# Mutating a nanobody against a Paraburkholderia alpha bundle

The target was the DesA/ISL3 alpha bundle tail domain-containing protein from Paraburkholderia hospita.

Target sequence: MDEPQRRQLPQIFANSQKLRTYIELRNELAAMWERSNASREQLLVQLQDWCHRAEQSGIKALQEFAMRLRRYA

Starting nanobody, numbered sequentially: DVQLVESGGGLVQPGGSLRLSCAYSGSISSIFLMDWYRQAPGKERELVAGILKKKIFDADSTNYADSVKGRFTISRDSAKNTVYLQMNSLKPEDTAVYYCNANILSRTDTGSYWGQGTQVTVSS

A model of the two together, with the target as the first chain:
């Protein structure tokens, strides 16, 4: 790890749990969009659950995205 | 990076119609929500209509603000990379700058992108 990245480690490390949560929720939603084997009702339940978890994540970008998605449920 | 260009605004009399277009470009293969917002002078920006790019539903999912239901229709033409807002039975209260908004969640691009807006004026 070079010196610029070492100087940024406290900031990067402090955000690592939020980054992991962001990536996990993003990947889950993308997987729901790509899957075709669940029923329409099952997908809607999954979307509602995803929105709830995104809203509870403490990550503003995901909270705003979830709010927009709820308009379709 | 996503670019949005609105067009189709103008001056129209009450009861008239306009069709707004939002042409989009860039990498948008991921989850995709397209919304129309409007902002009248001195007021907050408000949602007008939205369309969800379908992959998991039988048809594109749409939603509308109560104030425009039955008068406005949002639609999508994927071949032209364009979202439309058909506005019928226009009223003076529909006067505003209309903004197209794209919401993307992908591996490489996450965010809310806005066009520069198109003016709609409903006045006799």
């Amino acid at each position: 790890m070079d010196e610029p990245q070492r100087r940024q480690l406290p900031q990067i490390f402090a955000n690592s749990q939020k980054l992991r949560t962001y990536i996990e929720l993003r990947n889950e939603l993308a997987a729901m969009w790509e899957r075709s084997n669940a029923s329409r009702e099952q997908l809607l339940v999954q979307l509602q659950d995803w929105c709830h978890r995104a809203e509870q994540s403490g990550i503003k970008a995901l909270q705003e995205f979830a709010m927009r998605l709820r308009r379709y449920a | 990076d996503v670019q949005l260009v609105e067009s189709g605004g103008g001056l129209v009399q009450p009861g008239g119609s306009l069709r707004l277009s939002c042409a989009y470009s860039g990498s948008i293969s991921s989850i995709f929500l397209m919304d129309w917002y409007r902002q009248a002078p001195g007021k907050e920006r408000e949602l007008v209509a939205g369309i969800l790019k379908k992959k998991i539903f039988d048809a594109d999912s749409t939603n509308y603000a109560d104030s425009v239901k039955g008068r406005f229709t949002i639609s999508r033409d994927s071949a032209k990379n364009t979202v439309y807002l058909q506005m019928n039975s226009l009223k003076p209260e529909d006067t505003a700058v209309y903004y197209c908004n794209a919401n993307i969640l992908s591996r490489t691009d996450t965010g809310s992108y806005w066009g520069q807006g198109t003016q709609v004026t409903v006045s006799s």

All structures and binding outcomes here were computed, not measured.

## CDR2 and CDR3 contacts

The first round tried L52→D in CDR2, where leucine lay against the target's W33 and Y72. Predicted affinity was lost, and the variant could not be placed reliably. A charge between aromatic rings probably gave up greasy contact and was costly to shield from water.

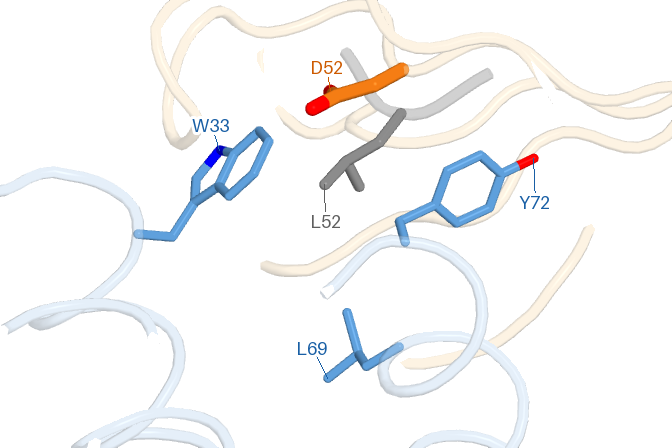
L52→D near target W33, L69 and Y72, with the old side chain gray, the new one orange and target residues blue. Each close-up shows one of several predicted models, with close polar atoms joined by dashes; the text counts only contacts that most of the models share.

Next came S106→E in CDR3, where serine made a backbone hydrogen bond with target R26. The variant was predicted to outperform its parent and was carried forward. Glutamate formed a salt bridge with R26 and a backbone hydrogen bond with target Y22, suggesting that a longer, acidic side chain suited this spot.

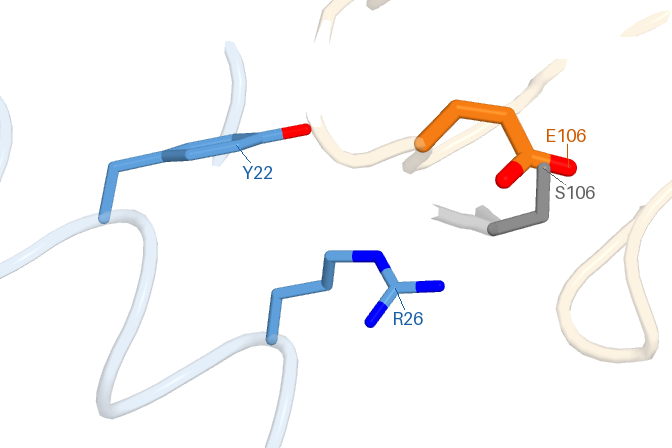
S106→E beside target Y22 and R26.

G50→Y replaced a CDR2 glycine that made a backbone hydrogen bond with target Y72. It sharply lowered predicted affinity and left no dependable bound model. With the main chain so close to the target, there was probably no room for a ring.

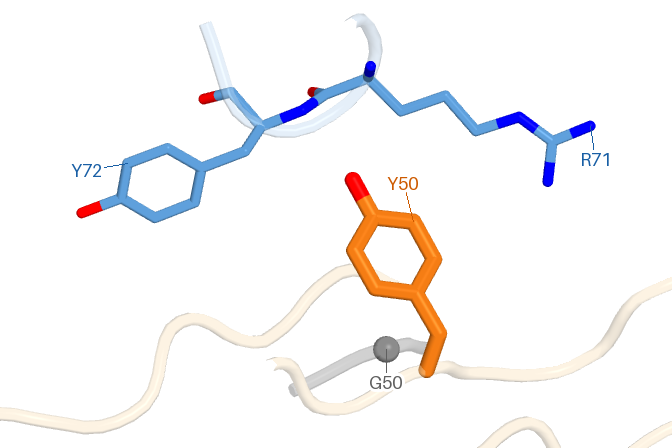
G50→Y near target R71 and Y72.

## Along CDR3

R107→T shortened an arginine that only grazed the target's L9, Y22 and R26. Predicted affinity was neither gained nor lost, so the parent stayed. Threonine rested against target I23 and R26, but that contact apparently added little.

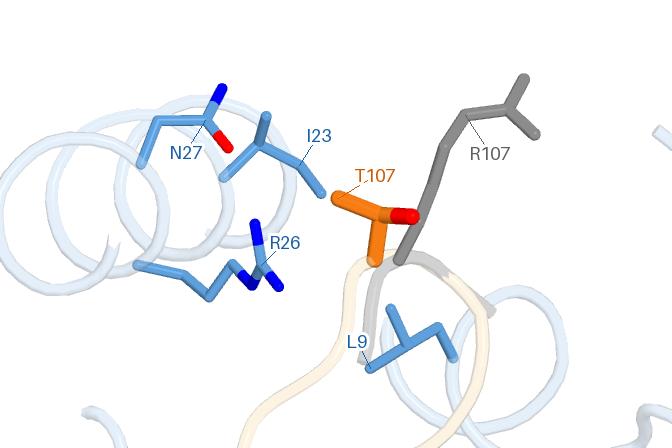
R107→T with target L9, I23, R26 and N27.

Y113→R changed a tyrosine that brushed target Q5 and R7. The variant was predicted to perform on par with the parent and was not kept. The arginine sat near the like charge of R7, perhaps tolerated because this edge was loosely engaged.

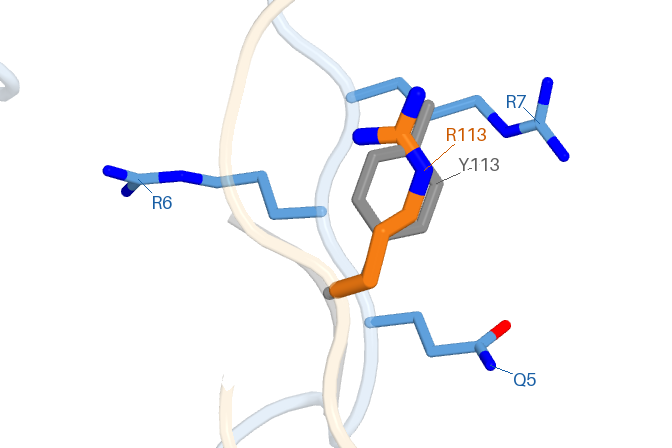
Y113→R near target Q5, R6 and R7.

L105→F enlarged a leucine nestled among target Y22, R26, W50, L62 and F65, with a backbone hydrogen bond to R26. The mutation lowered predicted affinity, and the binding mode became uncertain. A pocket that fitted leucine may have been too tight for a rigid ring.

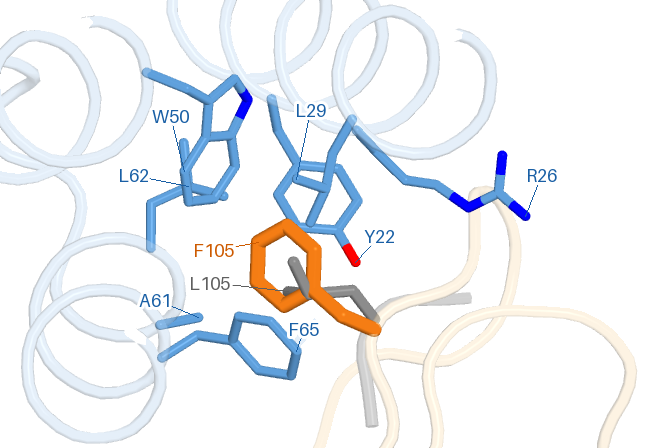
L105→F laid onto the parent's pose, among target Y22, R26, L29, W50, L62 and F65.

## Polar positions in CDR1 and CDR3

D35→T removed a CDR1 aspartate that formed a salt bridge with target R71. Much of the predicted affinity was lost, and no convincing complex emerged. Neutral threonine presumably could not replace an acid facing this arginine-bearing helix.

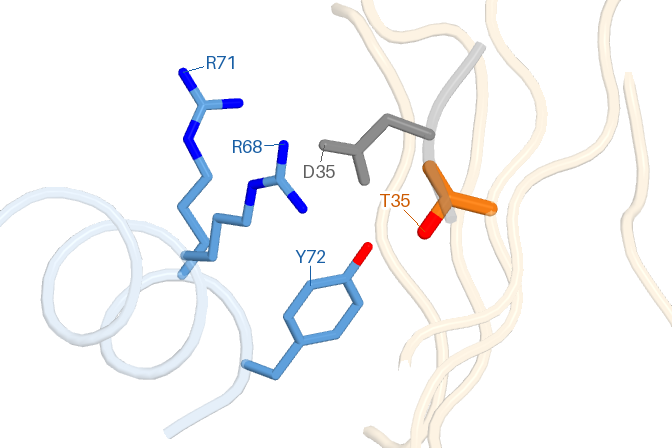
D35→T near target R68, R71 and Y72.

S30→D added a charge in CDR1, where serine made only glancing contact with target W33. The variant was predicted to match the parent, which was retained. Aspartate merely skimmed target R26 and W33, while binder R107 ended up near the like-charged R26. The new acid seemed to find no firm partner.

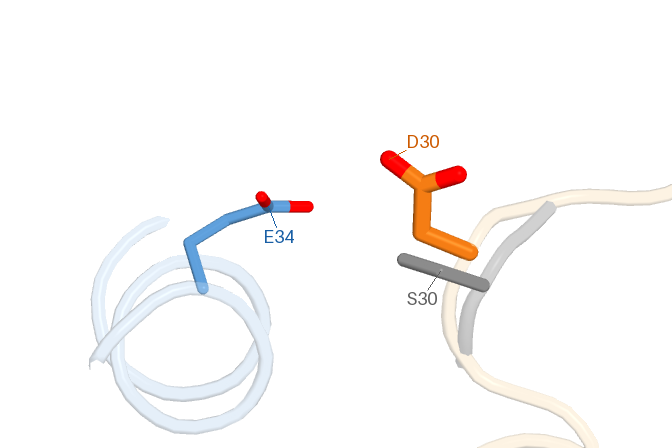
S30→D with target E34.

S112→R lengthened a CDR3 serine that lightly touched target Q5 and R68. It reduced predicted affinity and gave no trustworthy pose. Repulsion from R68 was a possible cause, as was added bulk.

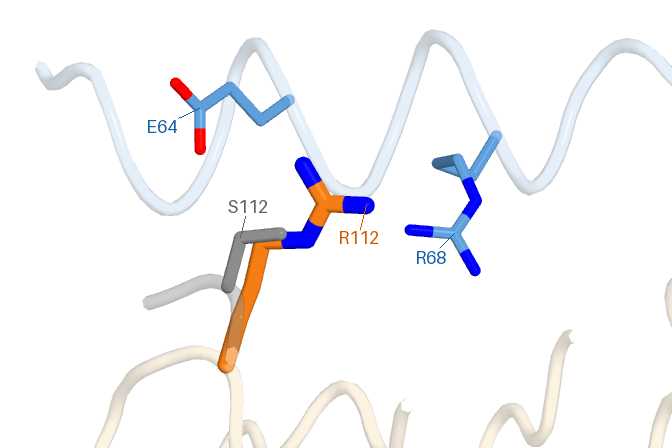
S112→R near target E64 and R68.

## CDR2 beside the target's W33

K54→H replaced a lysine that leaned on target W33 and made a backbone hydrogen bond with it. Predicted affinity fell. Histidine kept the contact and hydrogen-bonded to the backbone of target M32 and W33. Elsewhere, binder D35 and D109 gained hydrogen bonds to target Y72 and Y22, but binder N63 lost its bond to Y72, and N103 and L105 slipped off target F65 and L62. That loosening may have outweighed the gains.

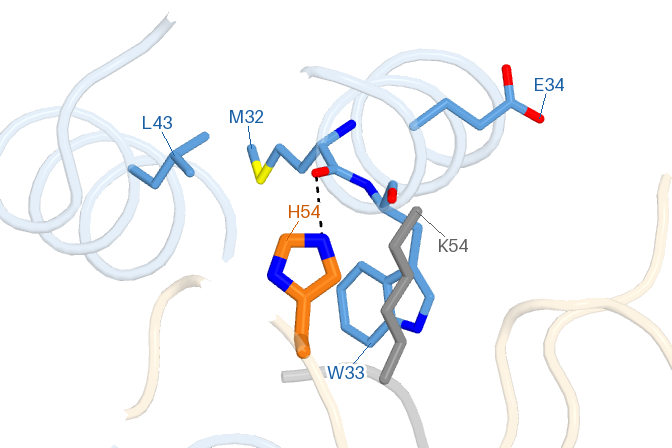
K54→H with the old binder laid onto the new pose, beside target M32, W33, E34 and L43.

L52→F returned to the leucine against target W33 and Y72. The variant was predicted to do worse than the parent, and its placement was unreliable. Since aspartate had also lost ground here, the site seemed to need both leucine's greasiness and its shape.

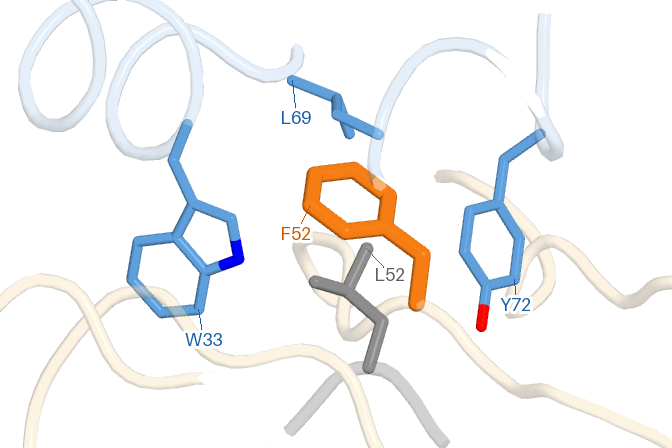
L52→F near target W33, L69 and Y72.

## CDR1 and CDR2 on the hydrophobic face

L33→W enlarged a CDR1 leucine lying on target F65, R68, L69 and Y72. It raised predicted affinity and joined the parent. Tryptophan touched the same residues, but the loop rearranged: binder I31 let go of target L29, A30 and F65, while binder F32 settled on L29 and A30 and made a backbone hydrogen bond with target W33. The broad ring probably covered its patch better and helped reseat the loop.

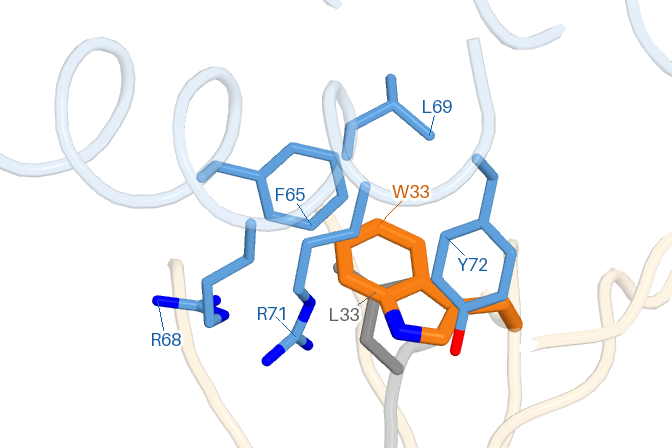
L33→W against target F65, R68, L69, R71 and Y72.

I56→Y changed a CDR2 isoleucine in contact with target L43. Predicted affinity was gained, and the mutation was kept. Tyrosine held on to L43 and also reached target R40, whose long side chain plausibly offered a good surface for a ring.

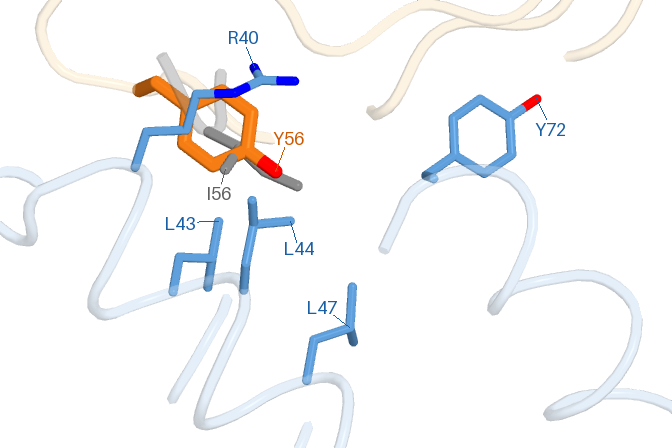
I56→Y near target R40, L43 and L44.

D35→E lengthened the CDR1 acid, which in this parent hydrogen-bonded to target Y72. The variant was predicted to perform about as well as the parent and was set aside. Glutamate kept that bond, leaned on Y72 and formed a salt bridge with target R71, while binder F57 picked up target R40. Alongside the threonine result, this suggested that charge mattered more than exact length.

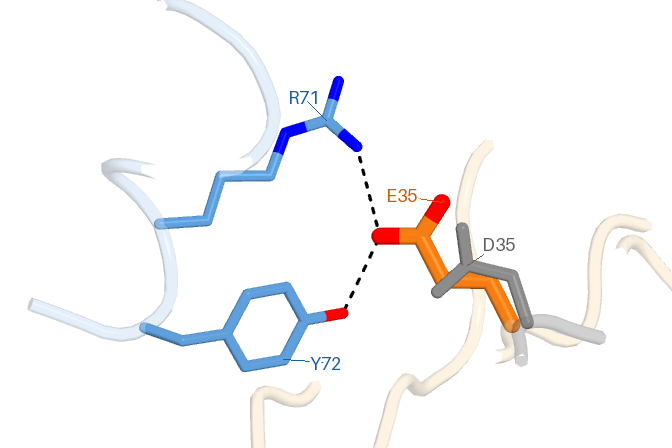
D35→E beside target R71 and Y72.

W33→L restored the binder's original leucine, now in the presence of Y56, where tryptophan covered target F65, R68, L69 and Y72. It lowered predicted affinity steeply, so tryptophan stayed. Leucine touched the same residues, but the loop switched back: binder I31 regained its old contacts, and F32 lost target L29, A30 and its bond to target W33. Side-chain size here appeared to govern how the neighbors met the target.

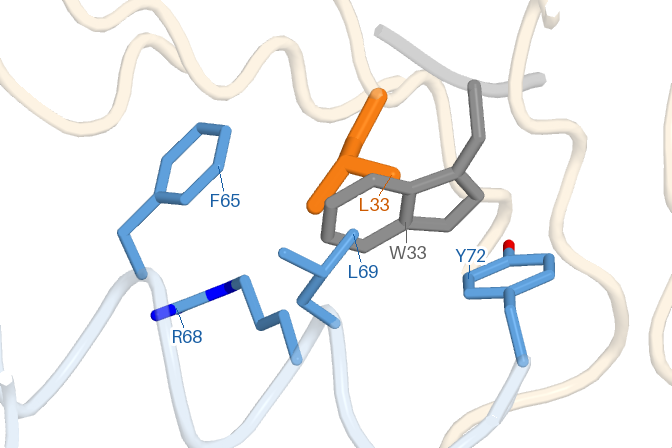
Binder W33→L against target F65, R68, L69 and Y72.

F32→I trimmed the CDR1 phenylalanine that lay on target L29, A30, W33 and F65, with a backbone hydrogen bond to W33. Predicted affinity rose, and the mutation was adopted. Isoleucine traded A30 for target L69 and kept the rest. Binder D35 gained a salt bridge with target R68, N101 hydrogen-bonded to the same arginine, and F57 met target R40. The compact, branched side chain may have let the surfaces fit more closely.

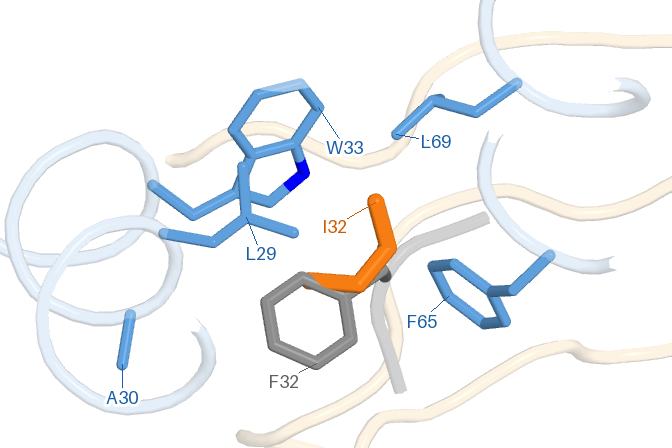
F32→I among target L29, A30, W33, F65 and L69.

## What this target wants

The best design combined F32→I, L33→W, I56→Y and S106→E. It was predicted to bind far better than the starting nanobody, with a confidently modelled interface.

Final sequence: DVQLVESGGGLVQPGGSLRLSCAYSGSISSIIWMDWYRQAPGKERELVAGILKKKYFDADSTNYADSVKGRFTISRDSAKNTVYLQMNSLKPEDTAVYYCNANILERTDTGSYWGQGTQVTVSS

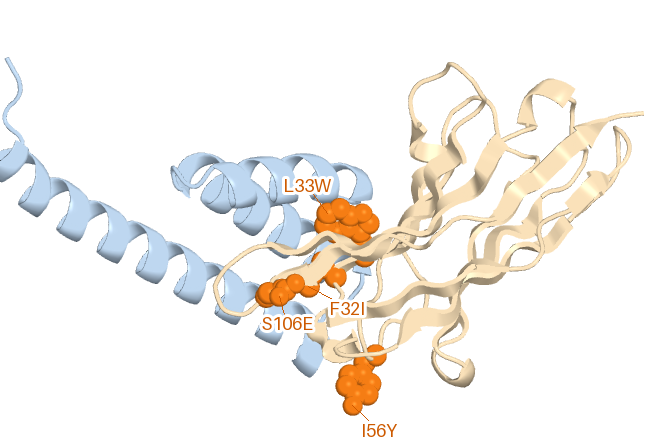
The whole final complex, with the target pale blue, the binder pale orange and side chains that differ from the start as orange spheres.

The predictions favored well-fitted hydrophobic side chains on the target's helices. In the binder, that meant branched isoleucine at 32 against target L29, W33, F65 and L69, broad tryptophan at 33 reaching toward Y72, and leucines at 52 and 105. Tyrosine was favored at 56, although neighboring F57 held the contacts with target R40 and L43 in the final model.

Near the target's arginines, the predictions favored acids at two binder positions: aspartate or glutamate at 35, facing R68 and R71, and glutamate at 106 near R26, though only its backbone hydrogen bonds persisted in the final model. The mutations tried at binder positions 30, 107 and 113 made little predicted difference.

They argued against a bulky replacement for binder G50, phenylalanine at 52 or 105, aspartate at 52, histidine at 54 and arginine at 112. Along with crowding position 50, the largest predicted losses came from removing the acid at 35 and shrinking tryptophan 33 back to leucine.